Client: Which surface does this 68-residue minibinder cover? Its target is a winged helix-turn-helix transcriptional regulator from Nitrososphaerota.

Target: MQSLERGRFIENDDQKNGLLNVLADDYCRQIINQIMEEKKSAVQISQQTGIPPSTVYRKIMIMSNLKLLKTSGIISQEGKKIFLYQSKIKSVNAKFECGFINMEIIPNSFTSNL

Starting binder: EEWEEFDEDTRYEMLMQFAYDMFEMNGLDPDGVDFDALVERLQEYNFEEMDDEEVVKFLKEFLEEQAS

Consultant: It covers a helical face and the neighbouring strands, mainly through its first helix and its loops. Structures and outcomes alike are computed predictions, with nothing measured in a lab.

Client: What does p.Glu4Asp do in the binder's opening loop?

Consultant: It is predicted to be tolerated. Glu4 has a backbone hydrogen bond with target Thr71 and a salt bridge with target Lys81. The shorter aspartate loses both, though new packing by binder Met25 and Phe47 may compensate. The starting binder remains the working design.

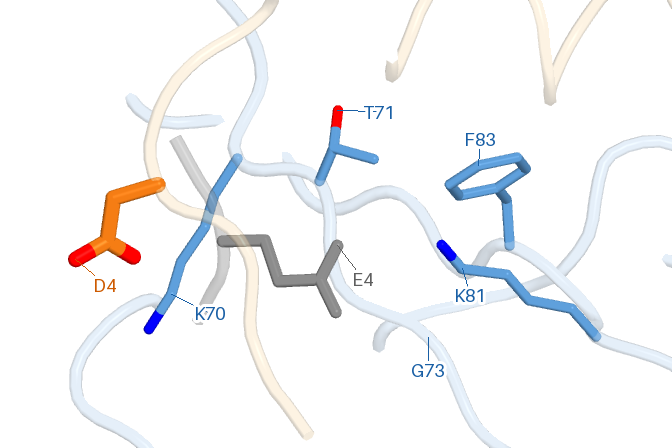
The p.Glu4Asp site, with the old side chain gray, the new one orange and target residues, including Thr71 and Lys81, blue. Only one of the repeated predictions is pictured each time, with dashes for its possible hydrogen bonds; the text goes by what most predictions agree on, which may be fewer bonds.

Client: And p.Glu2Thr, nearby?

Consultant: This design is predicted to fare about the same. Either residue only grazes target Thr71, Ser72 and Gly73, so the charge seems to matter little. Glu2 stays.

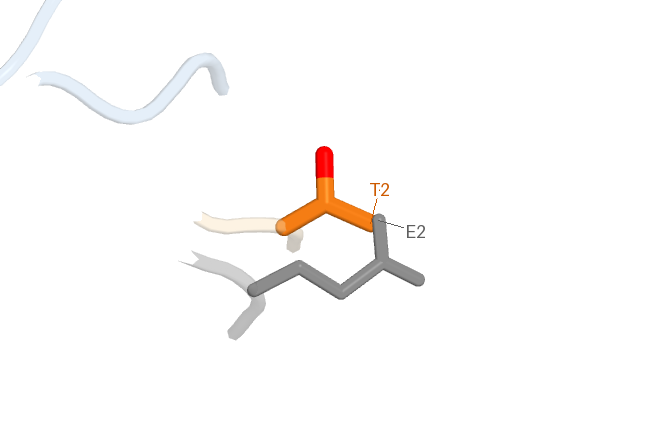
The p.Glu2Thr site, with no target residue near enough to draw.

Client: What about p.Trp3Glu?

Consultant: That is predicted to be advantageous, and it enters the working design. Tryptophan lies against target Lys39, Lys70, Ser72 and Gln86. Glutamate keeps the Lys70 contact and forms a salt bridge with target Lys88, so an acid may suit this lysine-rich patch better than a large ring. Binder Phe47 also gains contacts with target Arg58.

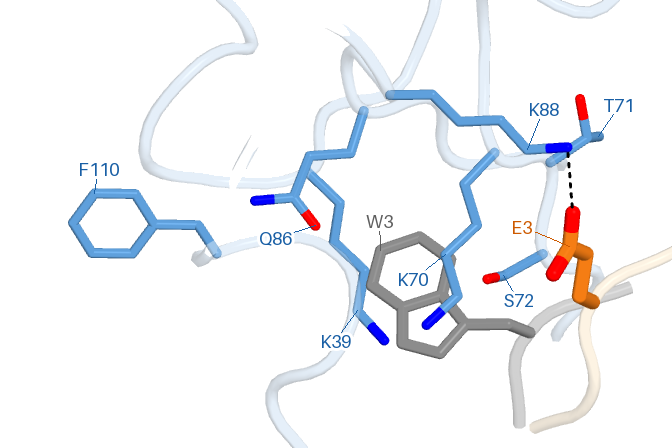
The p.Trp3Glu site with target Lys39, Lys70 and Lys88.

Client: How does p.Glu49Asn fare, in a later loop?

Consultant: The prediction is that it is tolerated. Glu49 only brushes target Arg58, and asparagine finds no lasting partner, so there is little to lose locally. The edit is not kept.

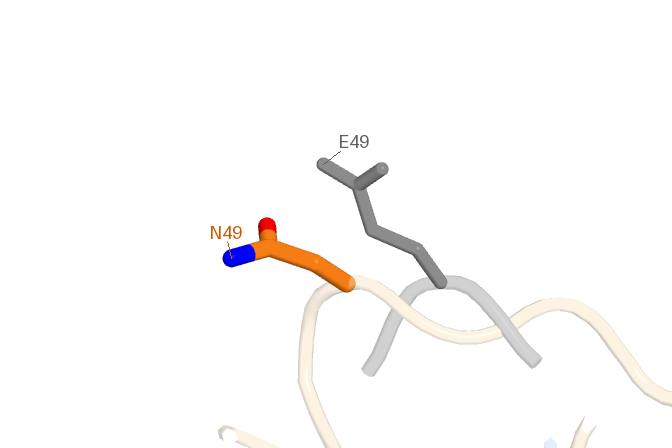
The p.Glu49Asn site, with no target residue in drawing range.

Client: And p.Asp21Gln, in the first helix?

Consultant: It is predicted to be damaging. Asp21 rests against target Val43 and hydrogen-bonds to target Tyr57. With glutamine, the binder cannot be placed reliably, so its new contacts are unknown. A short, charged acceptor may fit the tyrosine hydroxyl better than a longer amide. Asp21 stays.

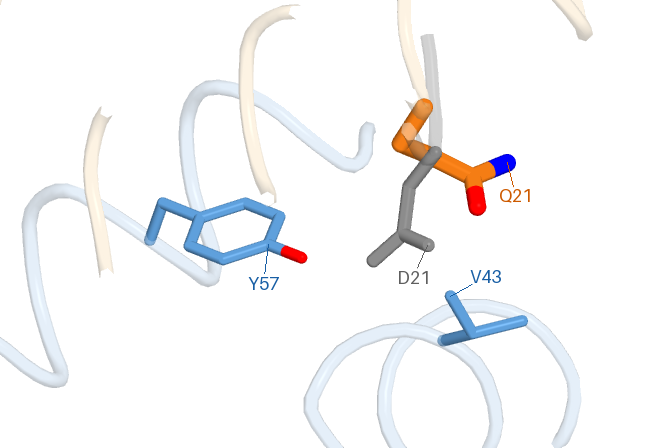
The p.Asp21Gln site with target Val43 and Tyr57.

Client: What happens with p.Phe18Met, in the same helix?

Consultant: Here it is predicted to be tolerated. Flexible, nonpolar methionine reaches target Ser54 and Tyr57, as the ring does. Binder Met22 and Val55 gain contact with Ser54, while binder Glu48 stops packing against target Arg58. The working design keeps Phe18.

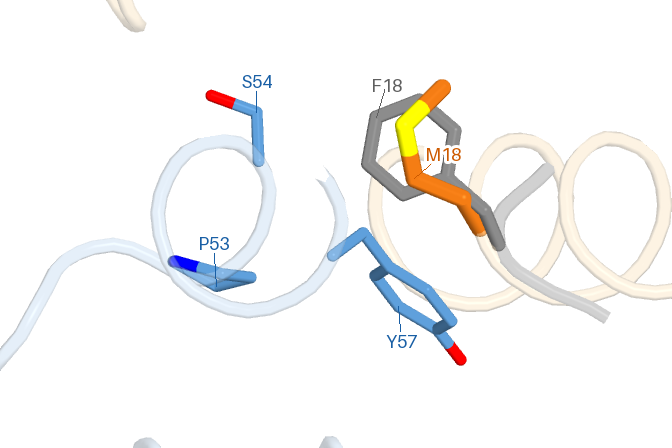
The p.Phe18Met site with target Pro53, Ser54 and Tyr57.

Client: And p.Met50Tyr?

Consultant: No real change is predicted. This loop position hydrogen-bonds to target Arg58 through its backbone, which either residue can supply. Met50 stays.

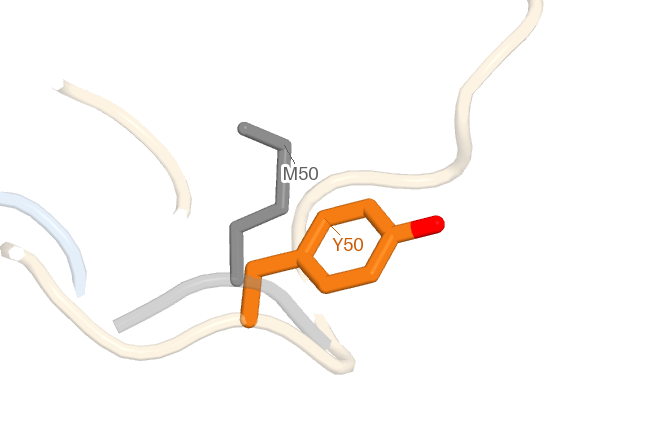
The p.Met50Tyr site, with no target residue close enough to show.

Client: What about its neighbour, p.Asp51Ser?

Consultant: That edit is predicted to be tolerated too, and is left behind. Aspartate skims target Ser54 and serine skims target Arg58, suggesting a peripheral position.

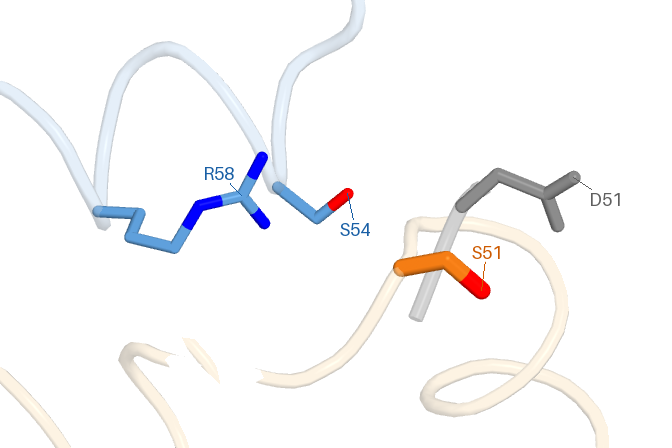
The p.Asp51Ser site with target Ser54 and Arg58.

Client: How does p.Glu4Ile do?

Consultant: The design is predicted to hold level. Isoleucine keeps the backbone bond to target Thr71 and lies against Thr71, Ser72 and Phe83 on the target's strands. That packing may offset the lost salt bridge with target Lys81. Glu4 stays.

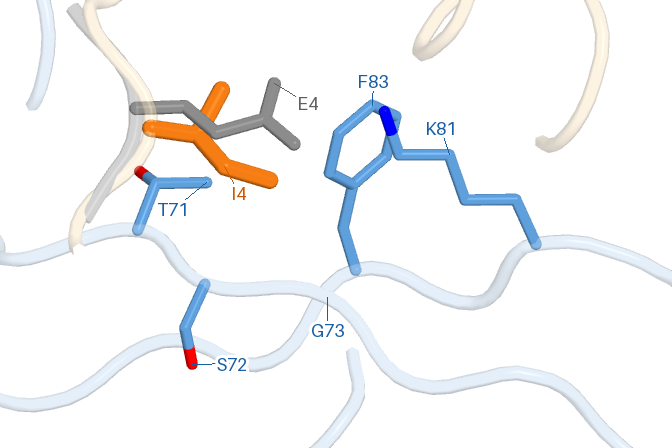
The p.Glu4Ile site with target Thr71, Ser72, Lys81 and Phe83.

Client: And p.Met25Phe, further along the first helix?

Consultant: It is predicted to be advantageous and is carried forward. Both residues touch target Pro53, but a flat aromatic ring may sit better against proline. Other contacts also shift: binder Asp21 now packs against target Tyr57, binder Met22 moves from Pro53 to target Ser54, and binder Phe6 gains a backbone bond to target Lys67. Binder Phe47 and Glu48 lose theirs to target Arg58.

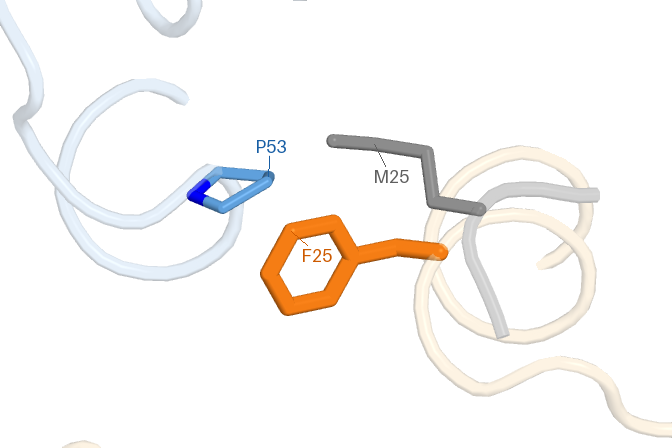
The p.Met25Phe site with target Pro53.

Client: What does p.Glu48Asp do?

Consultant: This edit is predicted to be damaging. From its loop, Glu48 reaches target Met61 and Ile62 and hydrogen-bonds to target Asn65. Aspartate merely grazes target Arg58, and binder Asp52 loses its salt bridge to that arginine. Since the charge is unchanged, reach probably matters. Glu48 stays.

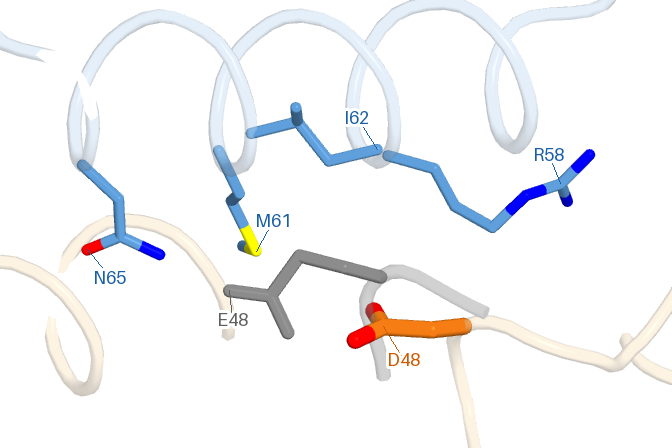
The p.Glu48Asp site with target Arg58, Met61, Ile62 and Asn65.

Client: What about p.Phe18Met, with Phe25 now present?

Consultant: This time it is predicted to be damaging, and it is set aside. Methionine keeps target Tyr57 but loses target Ser54, and binder Phe47 also comes off Tyr57. Methionine seems to replace the ring less completely in this setting.

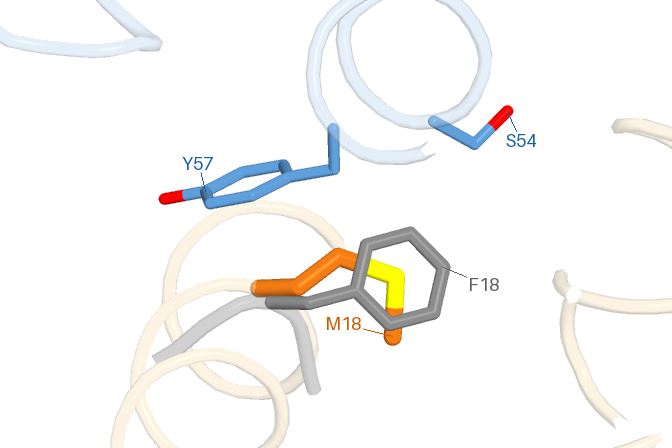
The p.Phe18Met site with target Ser54 and Tyr57.

Client: And p.Arg11Glu, early in the first helix?

Consultant: It is predicted to be severely damaging. Arg11 lies against target Met61, which glutamate hardly reaches. Binder Phe6 and Glu48 also lose Met61, and Glu48 loses its bond to target Asn65. Reversing the charge in an already acidic binder may unsettle this whole cluster. Arg11 stays.

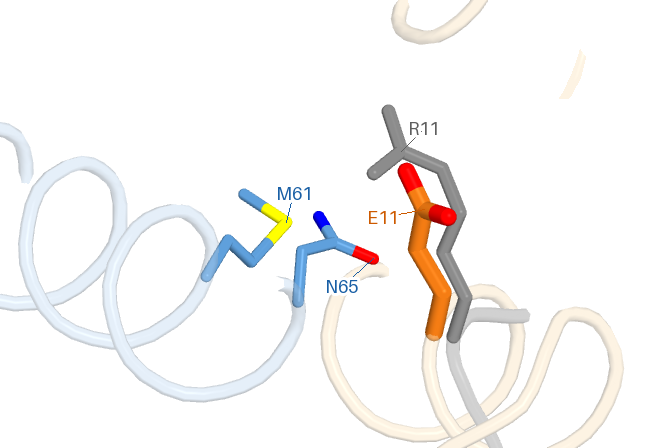
The p.Arg11Glu site with target Met61 and Asn65.

Client: How does p.Glu4Tyr fare?

Consultant: On this working design, it is predicted to be tolerated. Like glutamate here, tyrosine bonds to the backbone of target Thr71 and touches target Ser72 and Phe83. A hydrogen bond and packing replace the salt bridge to target Lys81, perhaps an even trade, although binder Arg11 and Glu48 lose some contact. Glu4 stays.

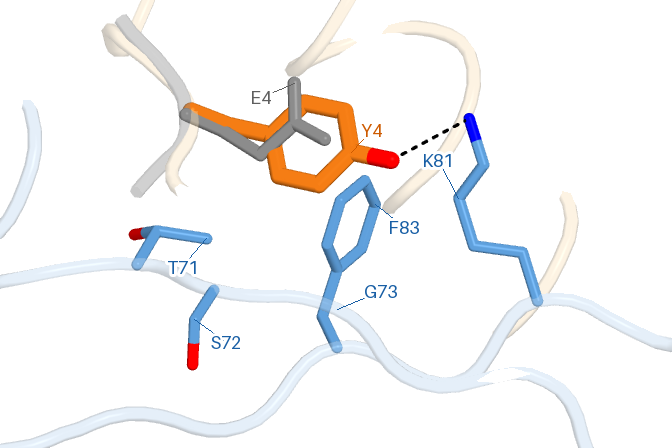
The p.Glu4Tyr site with target Thr71, Ser72, Lys81 and Phe83.

Client: And p.Met14Ile, in the first helix?

Consultant: That is predicted to be advantageous and joins the working design. Met14 sits against target Met61, Phe83 and Tyr85, where helix meets strand. Isoleucine keeps these and adds target Tyr57, while binder Met22 regains target Pro53. A branched, less flexible side chain may fill this hydrophobic patch more snugly.

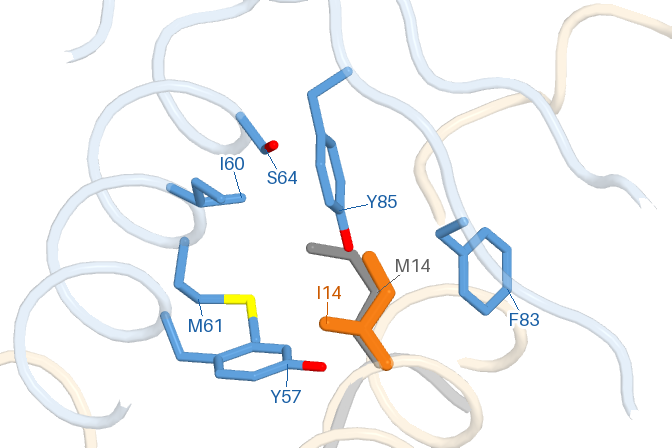
The p.Met14Ile site with target Tyr57, Met61, Phe83 and Tyr85.

Client: What does p.Phe18Met do alongside Ile14?

Consultant: Now it is predicted to be severely damaging. Methionine again holds target Tyr57 without Ser54. Binder Phe47 and Glu48 also lose target Met61, and Glu48 loses target Ile62. The ring, which is retained, may help support the surrounding packing in this design.

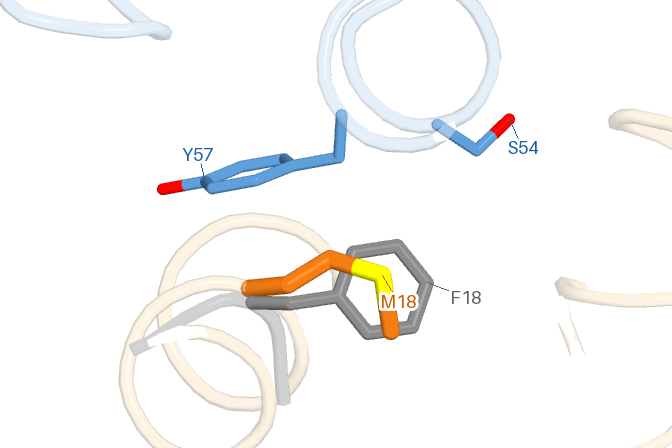
The p.Phe18Met site beside target Ser54 and Tyr57.

Client: And p.Glu4Tyr alongside Ile14?

Consultant: In this setting it is predicted to be damaging. The binder shifts, and tyrosine bonds to the backbone of target Gly73 instead of Thr71, without glutamate's bridge to target Lys81. Binder Glu2 loses its own bond to Gly73, and binder Glu1 leaves target Lys39 and Ile74. New contacts by binder Thr10 and Gln17 apparently do not make up for the displaced loop. Glu4 stays.

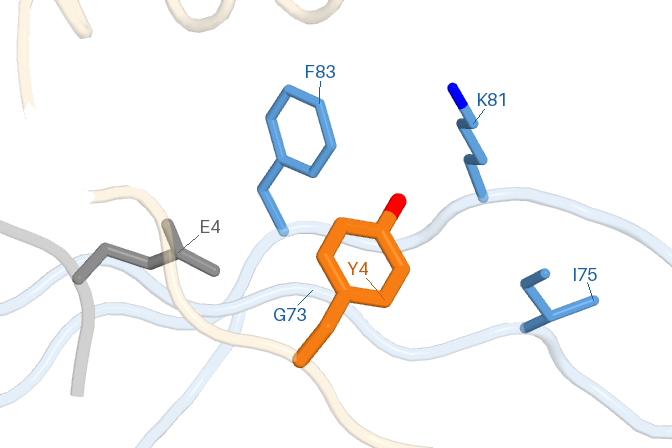
The p.Glu4Tyr site, with the old binder laid onto the new pose, near target Gly73, Lys81 and Phe83.

Client: Which design is best overall?

Consultant: The one carrying p.Trp3Glu, p.Met25Phe and p.Met14Ile. It is predicted to be far better than the start, with a confidently modelled interface.

Its sequence: EEEEEFDEDTRYEILMQFAYDMFEFNGLDPDGVDFDALVERLQEYNFEEMDDEEVVKFLKEFLEEQAS

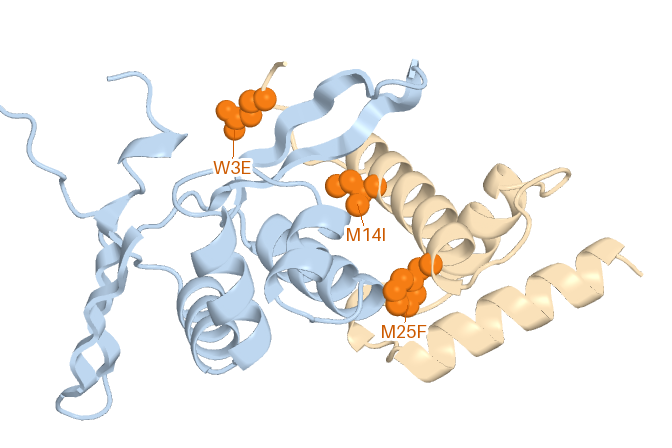
The whole final complex, with the target pale blue, the binder pale orange and the side chains changed from the start as orange spheres.

Client: So what does this target want from a binder?

Consultant: The predictions favor a nonpolar helix face, with branched Ile14 among target Tyr57, Met61, Phe83 and Tyr85, aromatic Phe18 across target Ser54 and Tyr57, and aromatic Phe25 on target Pro53. Around it, they favor short, acidic Asp21 at target Tyr57, long Arg11 and Glu48 at target Met61, and an acid at binder position 3 near the target's lysines.

They disfavor reversing the charge of binder Arg11, shortening Glu48 or replacing Asp21 with glutamine. Binder positions 2, 49, 50 and 51 accept the edits tried without gain. Methionine at 18 and tyrosine at 4 are best avoided, since an edit tolerated in one design can be damaging once other positions change.